Binding the surface of a DUF695 protein with a minibinder

The surface this binder covers is a stretch of beta strands bearing aromatic side chains, bordered by glycine-containing loops and two helical segments. It belongs to a DUF695 domain-containing protein from Bacteroidota, and a three-helix minibinder of 63 residues lies across it. All structures and outcomes here are computed predictions, and none comes from experiment.

Target sequence: MSWDLYVQDWGDFDSLEQIPGDFEPKPIGNRSELIDKIEVAEPTVDFTNPSWGLLENEFFSIEFNMGDSELSDGFVMHVRGNELAIPCIGNILDSLNLKAADGSTPEFFDVVKSKKNMKKWIDYRNSILNK

Starting binder: QSFYERPGFDFPRYFGLELYPDPESRRRLLEFLARLFRHFGERFGDEHSAALLRAVEAYMARQ

Here is the predicted structure of the unmutated complex.
Amino acid sequence: MSWDLYVQDWGDFDSLEQIPGDFEPKPIGNRSELIDKIEVAEPTVDFTNPSWGLLENEFFSIEFNMGDSELSDGFVMHVRGNELAIPCIGNILDSLNLKAADGSTPEFFDVVKSKKNMKKWIDYRNSILNK
Amino acid sequence: QSFYERPGFDFPRYFGLELYPDPESRRRLLEFLARLFRHFGERFGDEHSAALLRAVEAYMARQ
Repeated sequence: MSWDLYVQDWGDFDSLEQIPGDFEPKPIGNRSELIDKIEVAEPTVDFTNPSWGLLENEFFSIEFNMGDSELSDGFVMHVRGNELAIPCIGNILDSLNLKAADGSTPEFFDVVKSKKNMKKWIDYRNSILNK
Repeated sequence: QSFYERPGFDFPRYFGLELYPDPESRRRLLEFLARLFRHFGERFGDEHSAALLRAVEAYMARQ
């Protein structure tokens, strides 16, 4: 079980509830350029396979499913571990200038506004996994 | 069978459906999640998203 964050064109909406049902996301760029920006933000990430990145340390891991298309319409981050992943995700999204949706809460990920809430959610999810 | 499909997985709690007491708001959230998970499951071959889609669809079928 992972905390899943979905990156795509989320438009200029303030919340996921405001996104119209007929909203059509645009491509977000070339996969190689996205990978370059992720590597700038977090140089220890391993994109030996460009479709599957791995950033891993003693506190958390992030798997990046980048897809197979050179013209990318998004990617997903599978996050495991503790709340120290949150600043790392923030650095990555800032480097990309993109937003991520939390697949388990109807909110955009935001380090500044959501740090306490995301920590509480990560702690809750981890408590379920220990059962 | 994925973790999200196991008996005892608390689907409503994991997805914060308790924050949406209105049935129409919950339905809209579930339909949004299904579209999101289908997109990444099908287009990216993402097994986590595919498993989540099956869990969402199973939950909606029970409602």

The binder's second helix sets F32, L36, F37 and F40 against a patch that includes target Y6, W10, L16, F75 and V76. Its first helix reaches target W121 and Y124, while its third makes hydrogen bonds to target S2, Y6 and R80. Every mutation is in the binder, and each mutant is compared with the reference, the best design so far, beginning with the starting binder.

1. R43->K with F44->K, both in helix 2, lowers predicted affinity. In the reference, binder R43 forms a salt bridge with target D73, while F44 lies against target N65, M66, G67, G74 and F75. K44 takes over the salt bridge and K43 has no steady partner, so the likely cost is aromatic packing that nothing replaces.

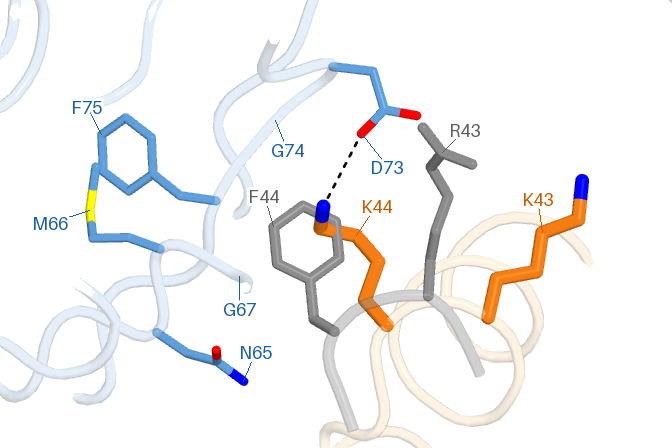
R43->K and F44->K near target N65, D73 and F75, with old side chains in gray, new ones in orange and target residues in blue. In every panel, a dashed line is a polar contact in that particular model; only those that persist from model to model count as bonds in the text.

2. L29->Y, in helix 2, gives higher predicted affinity. The leucine rests on target P106. Tyrosine keeps that contact and adds a hydrogen bond to the backbone of target T105, and binder L19 now reaches the proline too. A ring with a polar tip seems well suited to a loop offering both a proline and accessible backbone. This mutant becomes the reference.

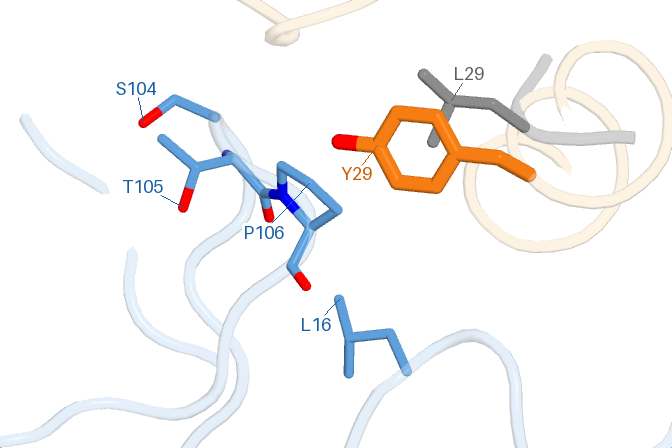
L29->Y beside target L16, S104, T105 and P106.

3. R35->D, also in helix 2, is inferior by the score. Arginine lies against target G21 and hydrogen-bonds to its backbone, whereas aspartate makes no lasting contact, probably because it is shorter and cannot donate to a carbonyl. Binder L19, Y20 and F32 also lose some packing.

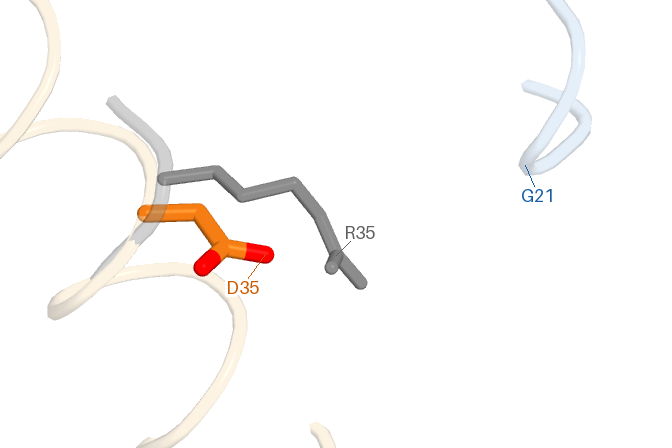
R35->D next to target G21.

4. With L33->E and F44->L in helix 2, predicted affinity is lower. Binder position 33 only grazes the loop around target G103, before and after. L44 touches target N65 and F75 but gives up the backbone hydrogen bond to N65 and the packing on M66, G67 and G74. Either the smaller side chain or the unpaired charge could be responsible, despite new hydrogen bonds elsewhere.

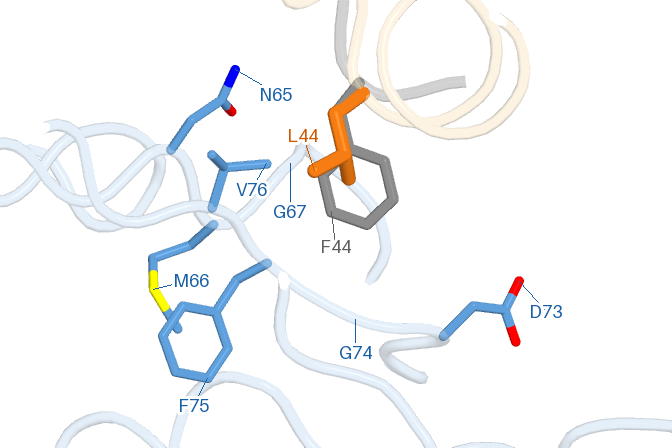
F44->L among target N65, M66, G67, G74 and F75.

5. Y14->V in helix 1, paired with L19->M in the following loop, is inferior to the reference by the score. Valine still meets target W121 and Y124, as tyrosine does, but methionine loses the leucine's contact with target P106. Binder H39 also loses its hydrogen bond to target D73. The two mutations' shares cannot be separated.

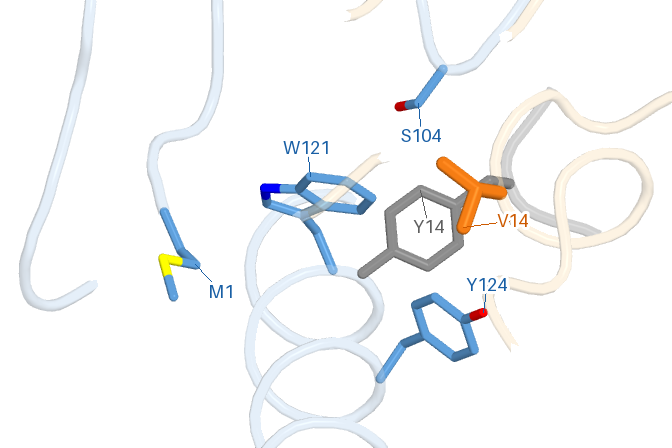
Y14->V with target M1, S104, W121 and Y124.

6. F9->L, in the loop before helix 1, and F44->K together make predicted affinity far lower. Binder F9 rests against target Y124, which leucine only brushes. K44 again trades the ring's broad packing for a salt bridge to target D73. Removing aromatic contacts at two separate sites may explain the size of the drop.

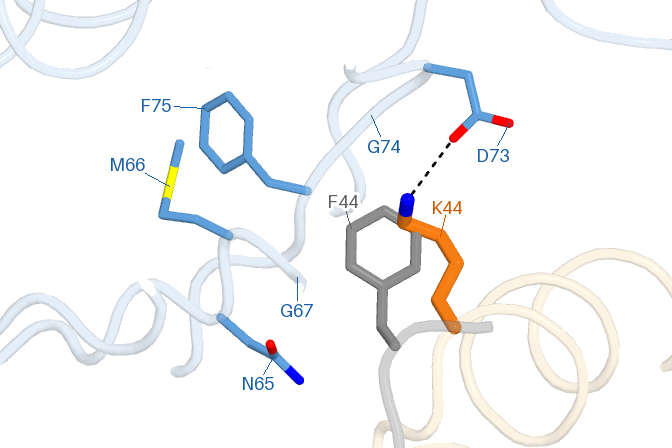
F44->K near target N65, G67, D73 and G74.

7. The single loop mutation D10->T is inferior by the score. Aspartate hardly meets target Y124, while the threonine residue makes a backbone hydrogen bond with it, and binder R6 and F9 gain packing on target I128. These gains do not explain the result.

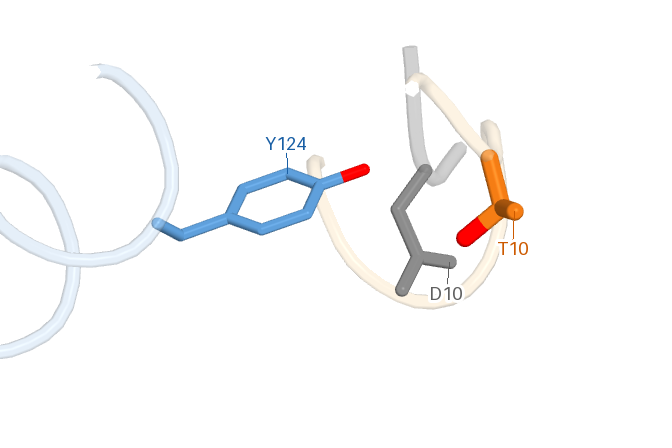
D10->T beside target Y124.

8. Combining Y14->L in helix 1 with F37->M in helix 2 gives much lower predicted affinity. L14 preserves the contacts with target W121 and Y124. Binder F37 sits against target Y6 and G103, but methionine only skims Y6, and binder Y20, F32 and R35 lose packing as well. The missing ring at 37 is a plausible cause, though this pair does not isolate it.

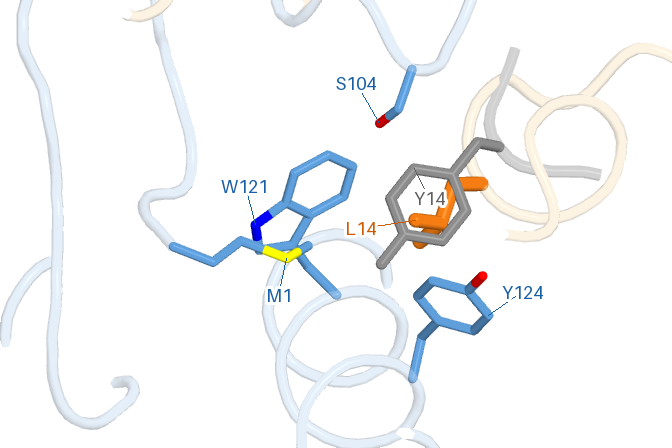
Y14->L with target M1, S104, W121 and Y124.

9. For Y4->I in the opening loop and R13->Q in helix 1, predicted affinity is lower. Binder Y4 has only marginal contact with the target's N-terminus, and isoleucine has none that persists. Q13 packs against target Y124, which arginine only grazes in this reference. The cost may be indirect, since binder F32 lets go of target I19, and binder R35 of target G21.

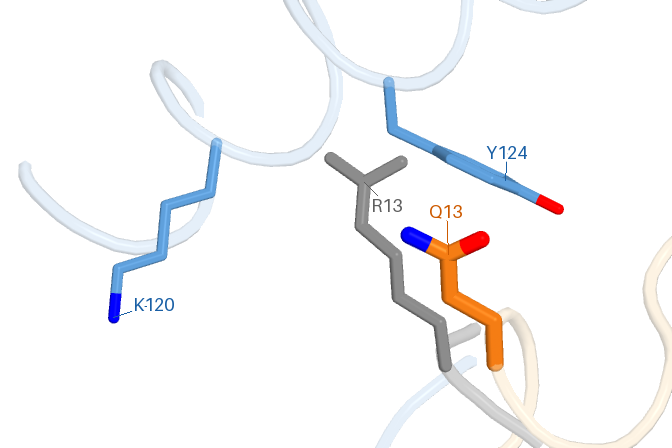
R13->Q near target K120 and Y124.

10. F40->L with F44->Y, both in helix 2, is far inferior by the score. In the reference, binder F40 nestles among target Y6, Q8, G74, F75 and V76, and binder F44 covers the adjoining loop. The mutant cannot be placed reliably on the target, so its contacts cannot be read and neither mutation can be singled out.

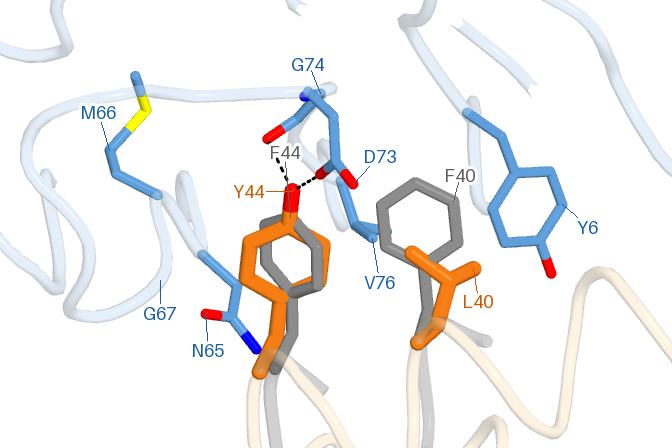
F40->L and F44->Y with target Y6, N65, G74 and V76.

11. F37->H alone leaves predicted affinity far lower. Phenylalanine packs against target Y6 and G103, both of which histidine scarcely reaches, and binder L19 and Y20 come away from target P106. A smaller, more polar ring appears to be a poor substitute. Together with mutant 8, this suggests that the site prefers a large nonpolar ring.

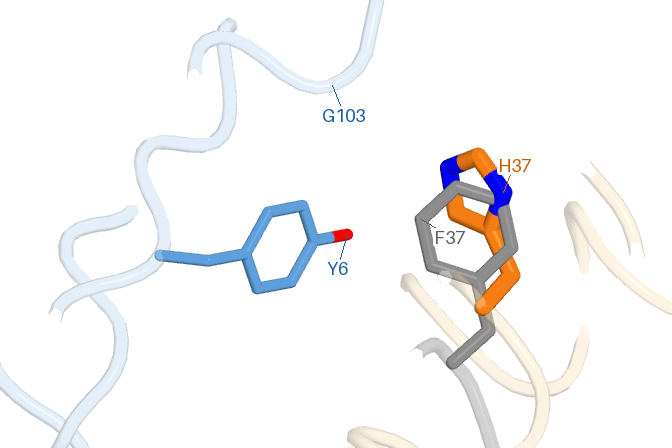
F37->H beside target Y6 and G103.

12. By the score, F40->W is greatly inferior. Phenylalanine has a well-defined seat on the target's strands, around Y6 and V76, but the model finds no dependable binding arrangement with tryptophan. The larger indole may overfill this site, although there are no reliable new contacts to confirm it.

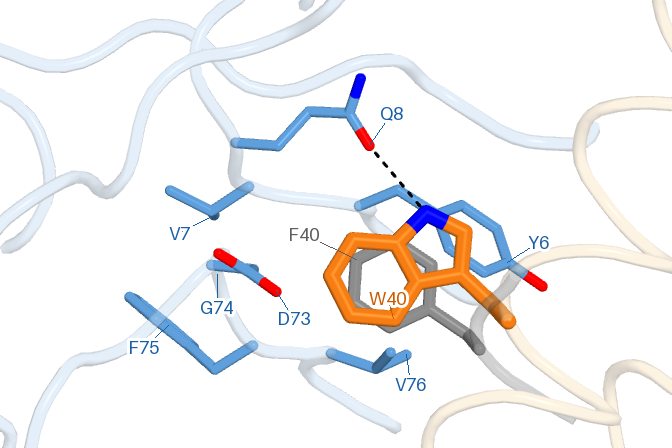
F40->W among target Y6, Q8, F75 and V76.

13. Y20->L, in the loop before helix 2, together with F44->Y gives far higher predicted affinity. L20 keeps the contacts with target E17 and P106. Y44 retains the phenylalanine's interactions and adds hydrogen bonds to target D73 and the backbone of G74. Binder R28 and Y29 also gain contacts with target E17. The added hydroxyl is an attractive explanation, but L20 may contribute. In hindsight, F40->L is the likelier problem in mutant 10. Both new mutations pass into the reference.

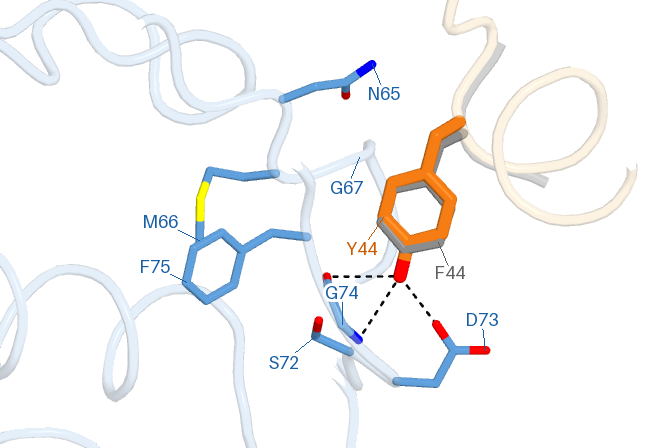
F44->Y with target N65, M66, G67, D73 and G74.

14. D10->F combined with the reversion Y29->L is far inferior by the score. In this reference, binder D10 touches target Y124 and makes a backbone hydrogen bond with it, and phenylalanine does neither. L29 still meets target L16, E17 and P106 but loses both packing and the hydrogen bond at T105. That agrees with mutant 2, though both mutations may cost something.

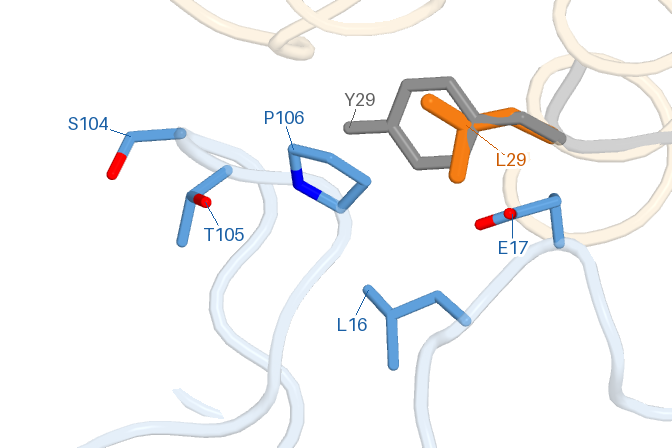
Y29->L near target L16, E17, T105 and P106.

15. With G16->I, in the loop after helix 1, predicted affinity is lower. Glycine lies at the fringe of target S104, P106 and K120, and isoleucine brushes more of that surface without settling on it. The contacts give no clear cause, but a bulky, branched side chain may suit this loop poorly.

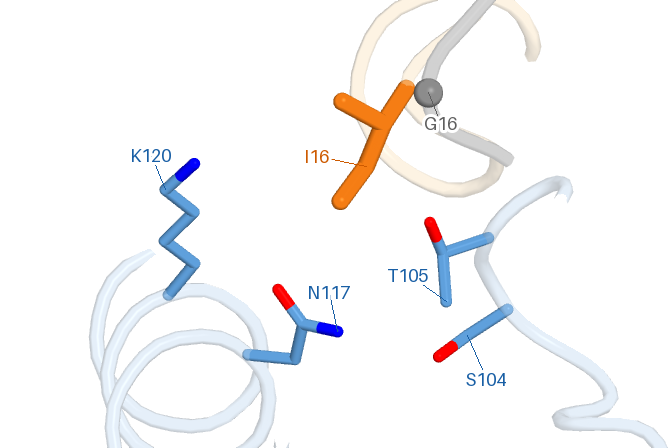
G16->I near target S104, T105, N117 and K120.

16. Y29->M and Y44->I together bring much lower predicted affinity. Of the tyrosine's partners, M29 keeps only target P106. I44 touches target D73 and G74 but loses the hydrogen bonds and the packing along N65 to G67. Binder L19 and L20 also lose contacts. Hydrophobic bulk alone apparently cannot replace this pair of hydroxyl-bearing rings.

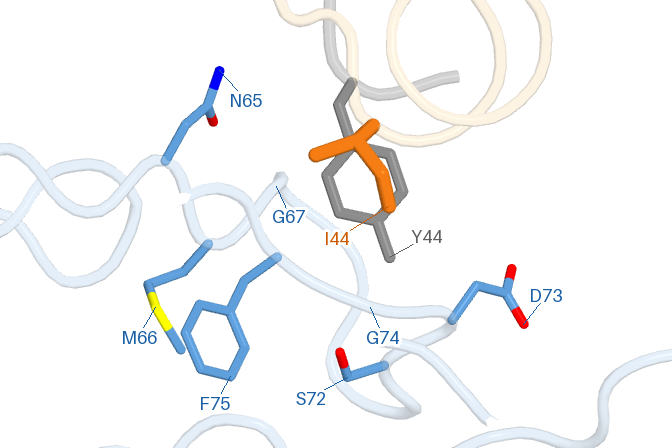
Y44->I with target N65, M66, G67, D73 and G74.

17. The mutant carrying Y29->R and F40->W is far inferior by the score. Arginine only skims target T105 and P106, losing the tyrosine's packing and hydrogen bond. Tryptophan does find a seat this time, covering much of the phenylalanine's site and hydrogen-bonding to target Q8. Given mutant 12, it may still be a liability alongside the losses at binder position 29.

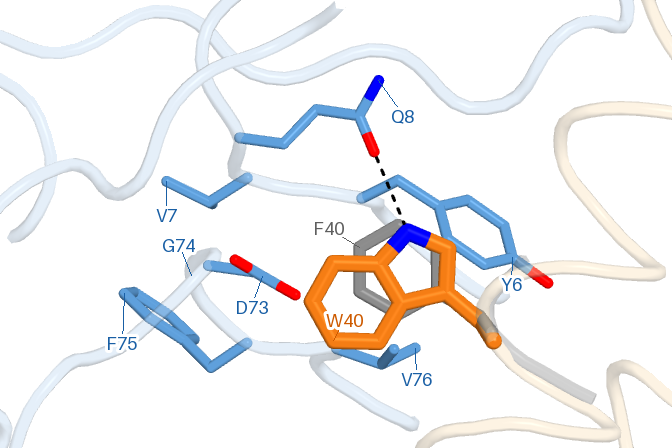
F40->W among target Y6, Q8, D73, F75 and V76.

18. G16->S in the loop, with H48->Q in helix 3, is superior by the score. Where glycine makes only glancing contact, serine hydrogen-bonds to the backbone of target S104 and rests on T105. Q48 keeps the histidine's contacts with target H78 and R80 and adds hydrogen bonds to S2 and D4. Either gain may outweigh binder F15's lost packing on target G103, and both mutations are kept.

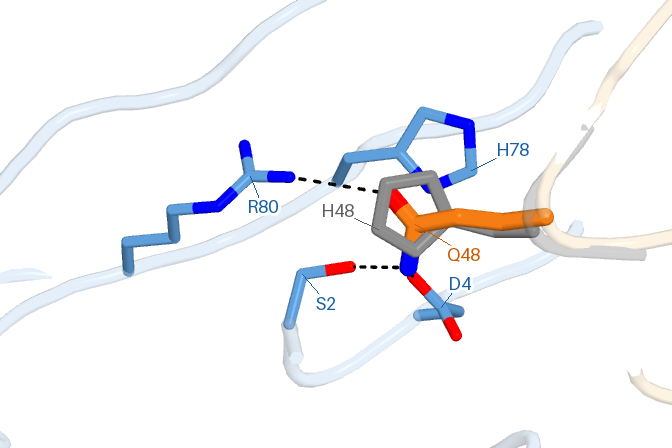
H48->Q with target S2, D4, H78 and R80.

Mutant 18 is the best design overall, with far higher predicted affinity than the start and a confidently modelled interface. It carries G16->S, Y20->L, L29->Y, F44->Y and H48->Q.

Final binder: QSFYERPGFDFPRYFSLELLPDPESRRRYLEFLARLFRHFGERYGDEQSAALLRAVEAYMARQ

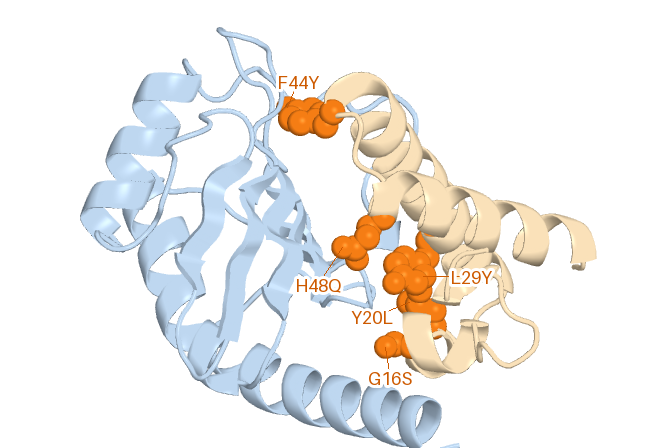
The whole final complex, with the target in pale blue, the binder in pale orange and side chains that differ from the start as orange spheres.

What does this target want from a binder? The predictions favor an aromatic face on helix 2, centered on F37 against target Y6 and F40 among target Y6, Q8, F75 and V76. Every mutant that replaces either phenylalanine is far inferior by the score. Binder F32 and L36 extend this face over target W10, though neither is varied.

At either end of that face, the predictions favor tyrosines that both pack and hydrogen-bond: binder Y29 at target T105 and P106, and binder Y44 at target N65 to G67, D73 and G74. Around them, they favor a small polar residue at binder position 16, leucine at 20, a long hydrogen-bond donor at 35 and glutamine at 48. Among the retained mutations, only L29->Y is tested alone, and the others are supported as pairs.

The predictions argue against histidine at binder position 37, tryptophan at 40, isoleucine at 16, aspartate at 35 and threonine at 10. They also disfavor every combination that removes the ring at 44, even when a salt bridge takes its place. Overall, they favor keeping the aromatic packing of helix 2 intact and adding hydrogen bonds around its edge.